# Shaping an antibody against an ACT domain

An aspartate on a loop of the target sits between positive side chains from the heavy and light chains of the starting antibody Fv. The target is an ACT domain-containing protein from Nitrososphaerota, and the site around this aspartate consists largely of strands and loops that mix charged and hydrophobic residues.

Target sequence: MSRRRLLVRLSNSYEAVLKLLLFAKQGRISLRELHLKSDDDEISAEMVVEAPPEKVDWFVKKASGSPIVIECRSLE

Starting Fv: VH: EVQLVESGGGLVQPGGSLKLSCAASGFTIIVKYIHWVRQASGKGLEWVGRILSKSNNYATAYAASMRGRLTISRDDSKNTAFLQMNSLKSDDTAMYYCVIRNNDTLSQWGQGTLVTVSS VL: DIVMTQSPLSLSVTPGEPASISCRSSQSLELFPNVDMLEWYLQKPGQSPQPLIYLASSRASGVPDRFSGSGSGTDFTLKIIRVEAEDAGTYYCMQTLKKRHTFGQGTRLEIK

Structure prediction before any mutation:
């Protein structure tokens, strides 16, 4: 188990946020914090998660492959 | 090999119009964000605008200095982006770069195409 | 728009010596706590720009570890531990906090 911060940029839609959360649920990622900010075009998200490193890596890859996710990256 | 090639630059009179093209090869642009950046001779870089992907409804944003005079568009089937410039002024004279943003940075730059606005 | 101001505008450095370039923004670039939307780019003579740093301190792919970025809020620094001849060119900071991005005016690095 490790605590990781993720930066995610999404399309500005409810569906984008819902799919992001669905990916986290599917990966059994423990979501500790979720902060969202939006402008007209995009939603920026900070996610603080707890999960084994391999599950976090899976989540980042899953989100990054989705067309509604502009970027998803682990912060250090 | 991944490349971006700009074309359509040249000499144009003040008040004129010009359309630049950015052709991508070695990858597809359909999920990519495309930016335009310009640089006047001997000067710094100036971000001009960008167009998002189809999944973001091709949303555009433009620099304040270019407001109302630019249209950025793309044709994903031709793997090409465009910059339409209208009402050109002498201070629009610059090298224009087409740039792909990856997740982190403006990562892939073309060689640029020169636009000269002169009477 | 966010105004980005670099200093110095020009510097000349002997190979092997350190270099430091400052970038200040007219408003905070902090999107989330300790997440600052600041990037650094290098344009070598006769070339298109290339990325160096993103998120203020993260090195882009393939960038040597002699380059480091630091700072937060409105004050940022790019450092080169030991300058090499290939580092010559103009360095730019750019904010990506707003959808309308803005560059600093550039810092010319010359190698003695």
């Amino acid at each position: 188990m490790s605590r990781r911060r993720l930066l995610v940029r999404l399309s500005n839609s409810y569906e984008a946020v819902l799919k992001l959360l669905l990916f986290a649920k599917q990966g059994r990622i423990s979501l500790r914090e979720l902060h969202l900010k939006s402008d007209d075009d995009e939603i920026s998200a900070e996610m603080v998660v707890e999960a084994p490193p391999e599950k976090v890596d899976w989540f980042v890859k899953k989100a990054s492959g989705s067309p509604i996710v502009i970027e998803c990256r682990s912060l250090e | 090999e991944v490349q971006l090639v700009e074309s359509g630059g040249g000499l144009v009179q003040p008040g004129g119009s010009l359309k630049l093209s950015c052709a991508a090869s070695g990858f597809t642009i359909i999920v990519k964000y495309i930016h335009w950046v310009r640089q006047a001779s001997g000067k710094g870089l100036e971000w001009v605008g960008r167009i998002l992907s189809k999944s973001n409804n091709y949303a555009t944003a433009y620099a304040a200095s270019m407001r109302g005079r630019l249209t950025i568009s793309r044709d994903d089937s031709k793997n090409t982006a465009f910059l339409q410039m209208n009402s050109l002024k002498s201070d629009d004279t610059a090298m224009y770069y087409c740039v792909i943003r990856n997740n982190d940075t403006l990562s892939q730059w073309g060689q640029g195409t020169l636009v000269t606005v002169s009477s | 728009d966010i105004v980005m101001t670099q200093s110095p505008l020009s510097l000349s450095v002997t190979p092997g010596e350190p270099a430091s370039i400052s970038c200040r923004s007219s408003q905070s670039l902090e999107l989330f706590p300790n997440v600052d939307m600041l990037e650094w780019y290098l344009q070598k003579p006769g070339q298109s720009p290339q990325p160096l740093i993103y998120l203020a301190s993260s090195r882009a792919s393939g960038v040597p570890d002699r380059f480091s970025g630091s700072g937060s809020g409105t004050d940022f620094t790019l450092k080169i531990i030991r300058v090499e001849a290939e580092d010559a060119g103009t360095y730019y900071c750019m904010q990506t906090l707003k959808k309308r991005h803005t560059f600093g005016q550039g810092t010319r690095l010359e190698i003695k």

All structures and binding effects described here are computed, and none has been measured. Residues are numbered sequentially along each chain, not by an antibody scheme. Each mutant is built from and compared with the reference, the best design up to that point.

## Light CDR2 and the target's strands

The first mutant carries light Leu55→Val, shortening a side chain that rests against target Leu7 and Arg73. Computed binding is essentially unchanged, and the starting design remains the reference.

Valine only grazes target Arg73 and Leu75, while light Met37 now meets target Leu7. This new contact may make up for the packing that leucine supplied.

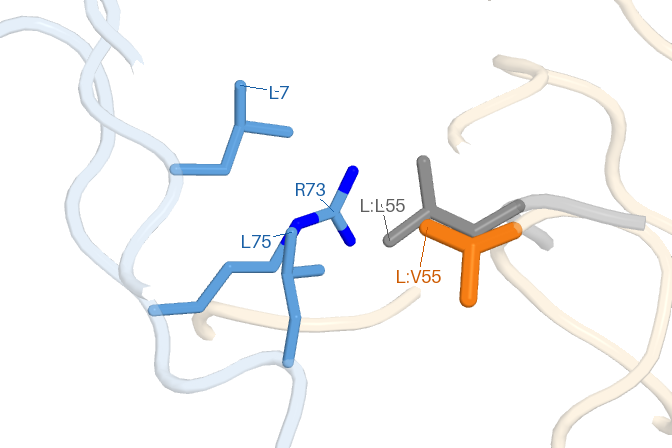
Light Leu55→Val is shown near target Leu7, Arg73 and Leu75, with the old side chain in gray, the new one in orange and target residues in blue. Here and below, any dashes link polar atoms that lie close in one sampled model; the description keeps to bonds found in a majority of the models.

## The acidic loop and its flanking strands

Heavy Leu52→Asp replaces a CDR2 residue that brushes target Asp41 and Glu42. The mutant is predicted to bind more weakly, so leucine stays.

The model cannot place this mutant reliably, leaving no new contacts to inspect. A plausible cause is repulsion between the added carboxylate and the acidic loop.

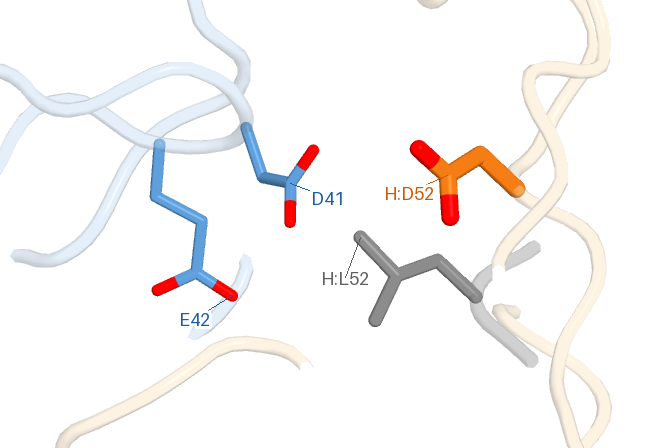
Heavy Leu52→Asp is shown beside target Asp41 and Glu42.

Light Phe32→Val alters a CDR1 residue whose ring lies across target Leu7, His35, Lys37, Ser44, Ala45 and Glu46. The result is a large predicted loss, and the edit is dropped.

No dependable arrangement of the complex emerges. Valine is probably too small to cover this patch, where a broad ring can lie against the nonpolar parts of even charged residues.

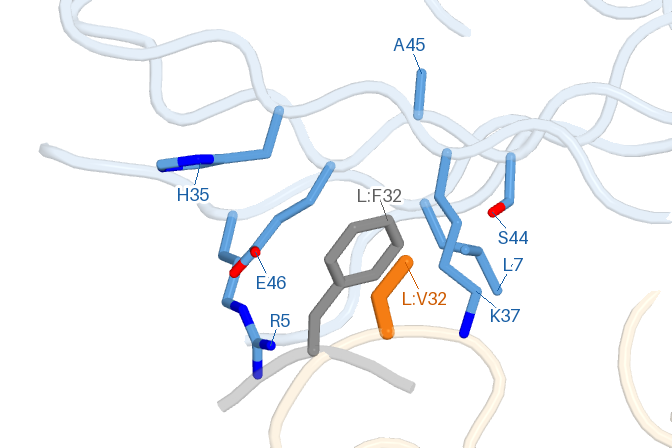
Light Phe32→Val is shown with target Leu7, His35, Lys37, Ser44, Ala45 and Glu46.

## Heavy CDR2 and the target's loops

Heavy Asn56→Ile exchanges an amide, hydrogen-bonded to target Ser11, for a hydrocarbon. Predicted binding holds about level, and the reference keeps asparagine.

Isoleucine settles against target Ser11 and Ile70. The added packing seems to be worth roughly as much as the lost hydrogen bond.

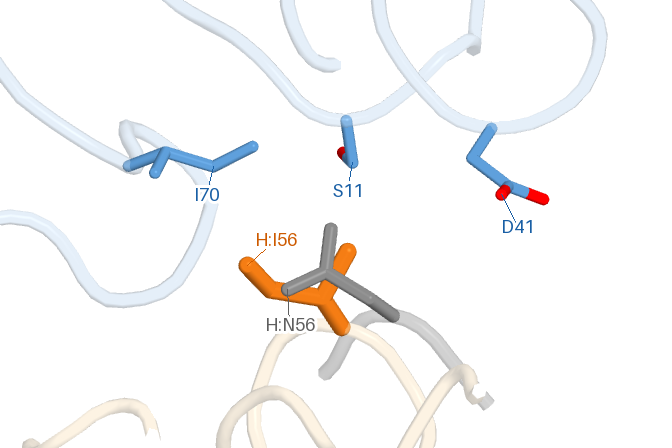
Heavy Asn56→Ile is shown among target Ser11, Asp41 and Ile70.

Next door, heavy Ser55→Asp changes a residue that touches target Pro67 and hydrogen-bonds to its backbone. The mutant is about as likely to bind, by the model, and is not carried forward.

Aspartate still touches the proline but lacks the hydrogen bond. Also lost are the links from heavy Arg50, Asn56 and Asn103 to target Asp41, Ser11 and Glu71, respectively, while heavy Tyr33 gains a hydrogen bond to the backbone of target Ile70. The contacts do not readily explain why so much rearrangement costs so little.

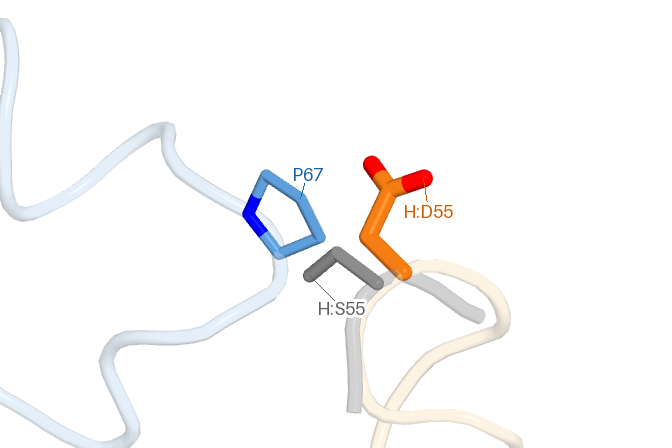
Heavy Ser55→Asp is shown at target Pro67, with the old binder laid onto the new pose.

Heavy Arg50→Glu reverses the charge of a residue that forms a salt bridge with target Asp41. Computed binding goes down sharply, and arginine is retained.

The mutant's position on the target is uncertain. Since the previous mutant loses the same bridge without clear cost, the likelier problem here is placing a negative charge opposite the aspartate.

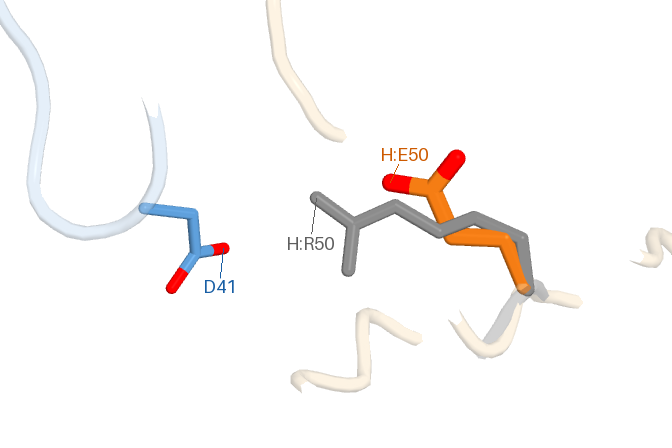
Heavy Arg50→Glu is shown at target Asp41, with the mutant laid onto the reference's pose.

## Heavy CDR1 and light CDR3

One mutant combines heavy Val31→Arg with light Thr96→Ser. The valine has no lasting contact with the target, and the threonine just reaches target Arg9. Together the edits give a predicted gain, and both enter the new reference.

Heavy Arg31 hydrogen-bonds to the backbone of target Ser64, Gly65, Ser66 and Val69, around the end of a helix, where exposed carbonyls generally suit arginine. Light Ser96 makes no persistent contact. Elsewhere, heavy Asn56 shifts its hydrogen bond from target Ser11 to the backbone of target Asp41, and the backbone of heavy Ser55 takes up that serine. The arginine's contacts suggest an explanation, but neither edit is tested alone, so the credit cannot be assigned.

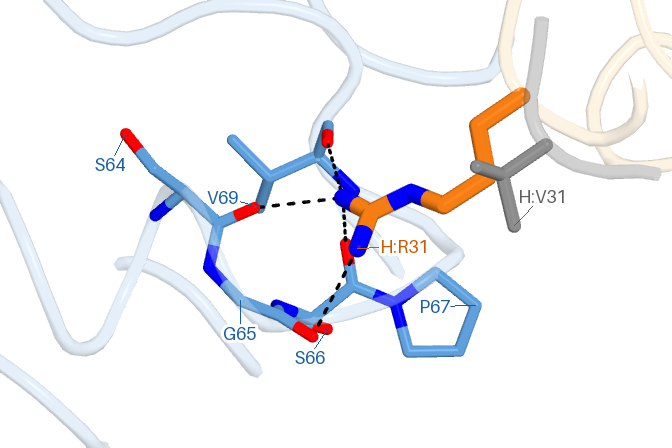
Heavy Val31→Arg is shown with target Ser64, Gly65, Ser66, Pro67 and Val69.

## Light CDR1 beside target Lys37

Light Leu31→Tyr puts an aromatic ring on a residue whose backbone hydrogen-bonds to target Lys37. This is predicted to impair binding severely, and the reference stands.

The model finds no trustworthy placement. The larger, stiffer side chain may disturb the loop that also presents light Phe32.

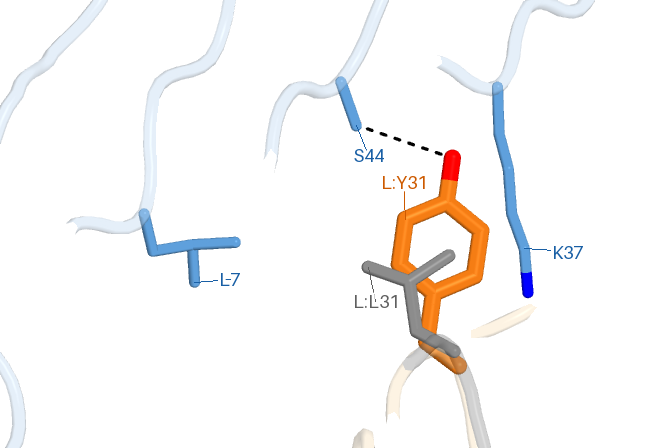
Light Leu31→Tyr is shown near target Leu7, Lys37 and Ser44.

Light Leu31→Ser places a small polar group on the same backbone, next to target Lys37. This mutant is far less likely to bind, by the model, and is also set aside.

Again the complex is poorly defined. With both a larger and a smaller replacement disfavored, leucine's shape and hydrophobicity may be what supports the loop, something its backbone bond alone would not reveal.

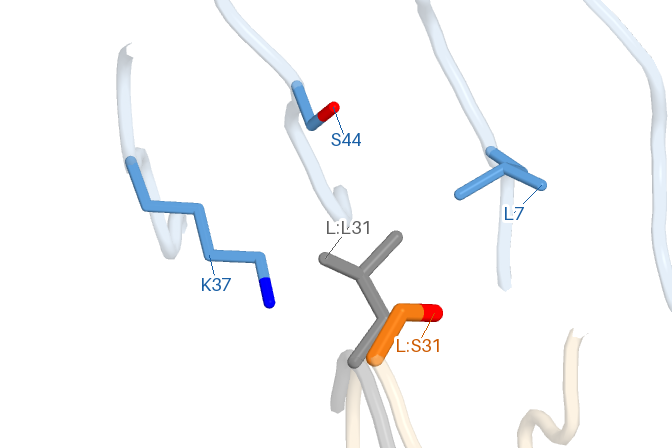
Light Leu31→Ser is shown near target Leu7, Lys37 and Ser44.

## Heavy CDR3 at target Glu71 and Arg73

Heavy Asp104→Gln neutralizes a residue that lies against target Arg73 and forms a salt bridge with it, but also sits near the like charge of target Glu71. Computed binding goes down, and the edit is discarded.

Glutamine finds no stable partner, and heavy Arg31 loses its bonds to the backbone of target Ser64, Ser66 and Val69. The edit apparently gives up the salt bridge without supplying anything in return.

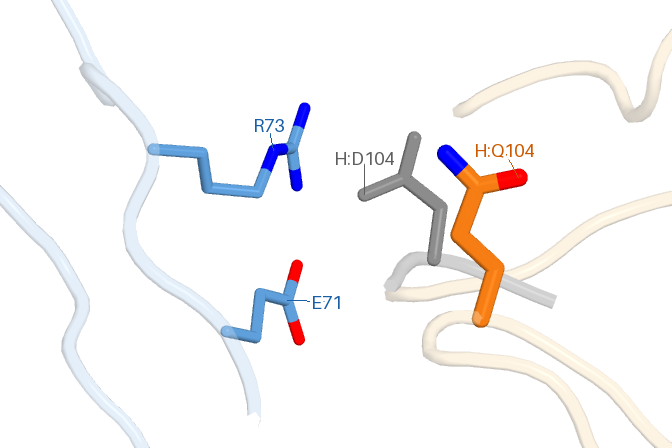
Heavy Asp104→Gln is shown with target Glu71 and Arg73.

Heavy Asp104→Trp replaces the same aspartate, paired with target Arg73, with a large aromatic side chain. The mutant is predicted to bind much more tightly and becomes the reference.

Tryptophan spreads over target Leu7, Arg9, Glu71 and Arg73, and the backbones of heavy Asn103 and Trp104 hydrogen-bond to target Glu71. Broad packing against the leucine and the long charged side chains probably outweighs the salt bridge, a compensation glutamine does not offer. Meanwhile, heavy Tyr33 loses a hydrogen bond to target Glu42, and heavy Arg101 now lies close to target Arg9.

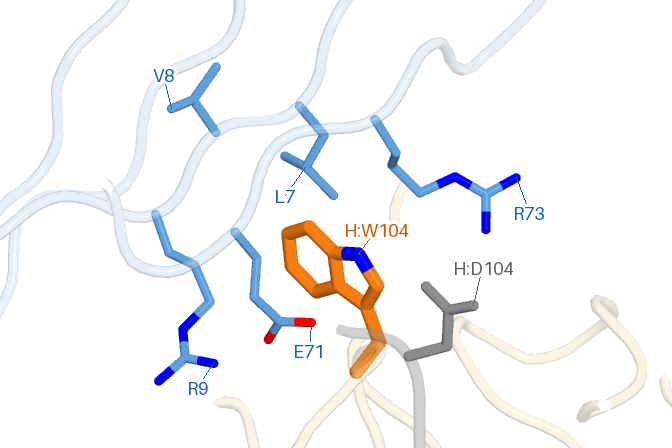
Heavy Asp104→Trp is shown with target Leu7, Val8, Arg9, Glu71 and Arg73.

## Light CDR1 beside target Ser44

Light Leu31→Arg edits a leucine that, in this reference, touches target Ser44 as well as bonding through its backbone to target Lys37. A predicted loss follows, so leucine remains.

Arginine preserves both contacts and adds a hydrogen bond to target Ser44. However, heavy Leu52 and light Lys99 no longer rest against target Asp41, and that lysine loses its bond to the backbone of target Asp39. As with tyrosine and serine, replacing leucine may unsettle how the surrounding loops sit.

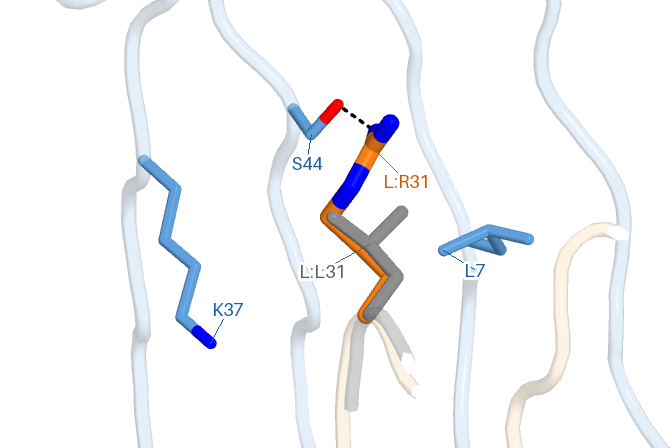
Light Leu31→Arg is shown near target Leu7, Lys37 and Ser44.

## Heavy CDR3 at target Arg9

Heavy Arg101→Asp reverses a positive charge lying near target Arg9. The edit is predicted to improve binding and is carried into the reference.

Aspartate forms a salt bridge with target Arg9, so the likely reason is that repulsion has become attraction. Heavy Tyr33 also regains its bond to target Glu42 and heavy Trp104 reaches target Val8, although heavy Ser55 loses its backbone bond to target Ser11.

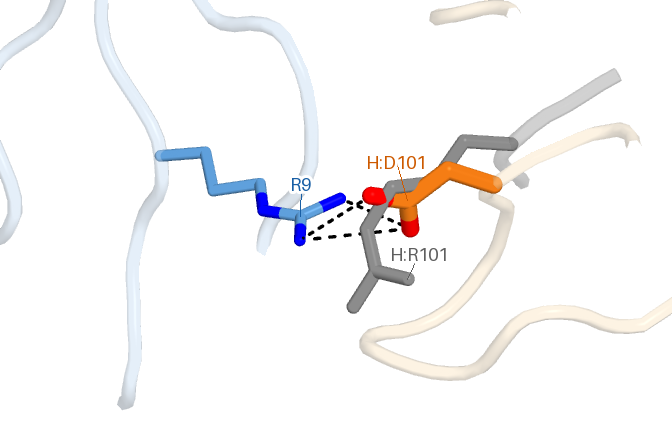
Heavy Arg101→Asp is shown opposite target Arg9.

## Light CDR1 and heavy CDR3 along the strands

Light Phe32→Trp enlarges the ring covering target Leu7, His35, Lys37 and Ser44 through Glu46. There is no clear predicted gain or loss, and phenylalanine is kept.

Tryptophan covers much the same patch, trading target Leu7 for Leu36. Taken with the valine mutant, this suggests that the patch needs a broad side chain and that either ring suffices.

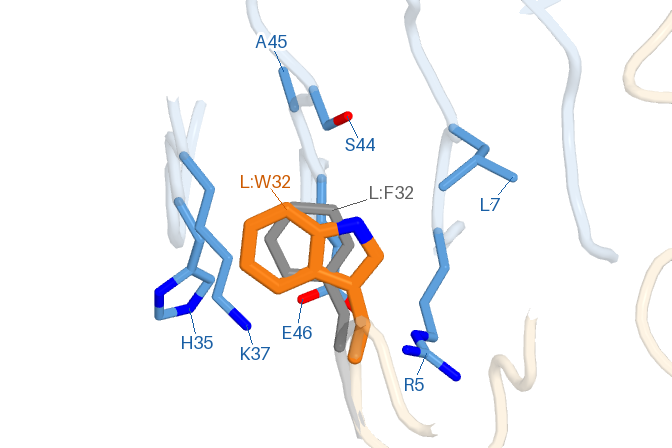
Light Phe32→Trp is shown with target Leu7, His35, Lys37, Ser44, Ala45 and Glu46.

Heavy Asn102→Asp adds a charge to a residue in faint contact with target Glu71. Computed binding stays about where it was, and the reference is unchanged.

The new carboxylate sits near that of target Glu71. The contacts do not explain why this is tolerated, though water may screen the charges.

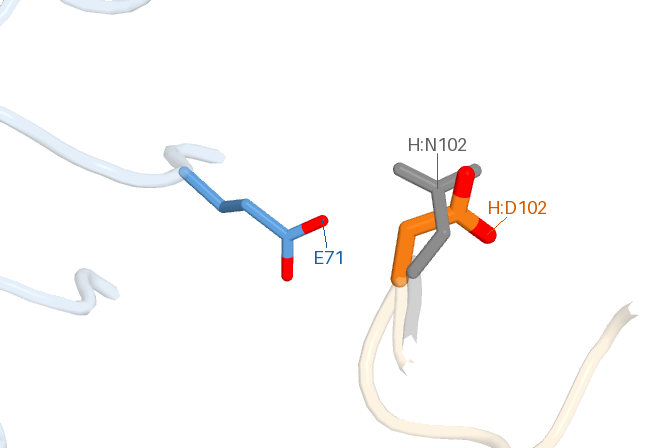
Heavy Asn102→Asp is shown beside target Glu71.

## The whole interface

The best design overall carries heavy Val31→Arg, Arg101→Asp and Asp104→Trp, together with light Thr96→Ser. It is predicted to bind far more tightly than the starting Fv, and its interface is modelled with confidence.

Final Fv: VH: EVQLVESGGGLVQPGGSLKLSCAASGFTIIRKYIHWVRQASGKGLEWVGRILSKSNNYATAYAASMRGRLTISRDDSKNTAFLQMNSLKSDDTAMYYCVIDNNWTLSQWGQGTLVTVSS VL: DIVMTQSPLSLSVTPGEPASISCRSSQSLELFPNVDMLEWYLQKPGQSPQPLIYLASSRASGVPDRFSGSGSGTDFTLKIIRVEAEDAGTYYCMQSLKKRHTFGQGTRLEIK

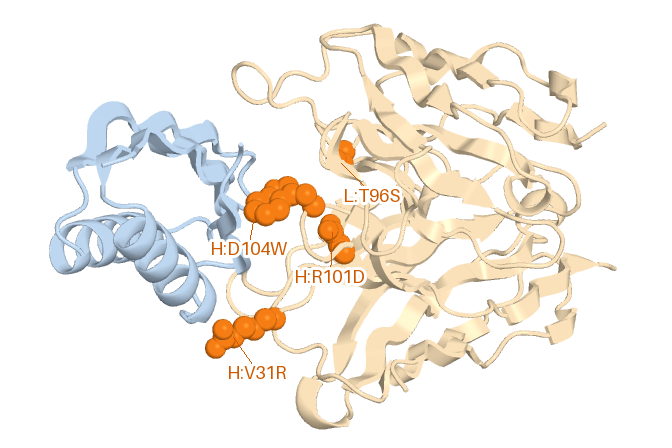
The final complex is shown with the target in pale blue, the binder in pale orange and the side chains that differ from the start as orange spheres.

The predictions favor broad aromatic side chains on the target's strands: tryptophan at heavy 104, over target Leu7 to Arg9 and Glu71 to Arg73, and phenylalanine or tryptophan at light 32. They prefer leucine at light 31 to every replacement tried.

Around these anchors, they favor complementary charges, with heavy Asp101 facing target Arg9 and heavy Arg50 facing target Asp41. Light Lys99, never edited, also pairs with Asp41. Heavy Arg31, which ends up bonded to the backbone of target Gly65, is supported only in combination with light Ser96.

Light 55 and heavy 55, 56 and 102 tolerate the edits tried without predicted benefit. The choices to avoid, by the model, are acidic residues at heavy 50 or 52, a small side chain at light 32, and giving up the salt bridge at heavy 104 without packing to replace it.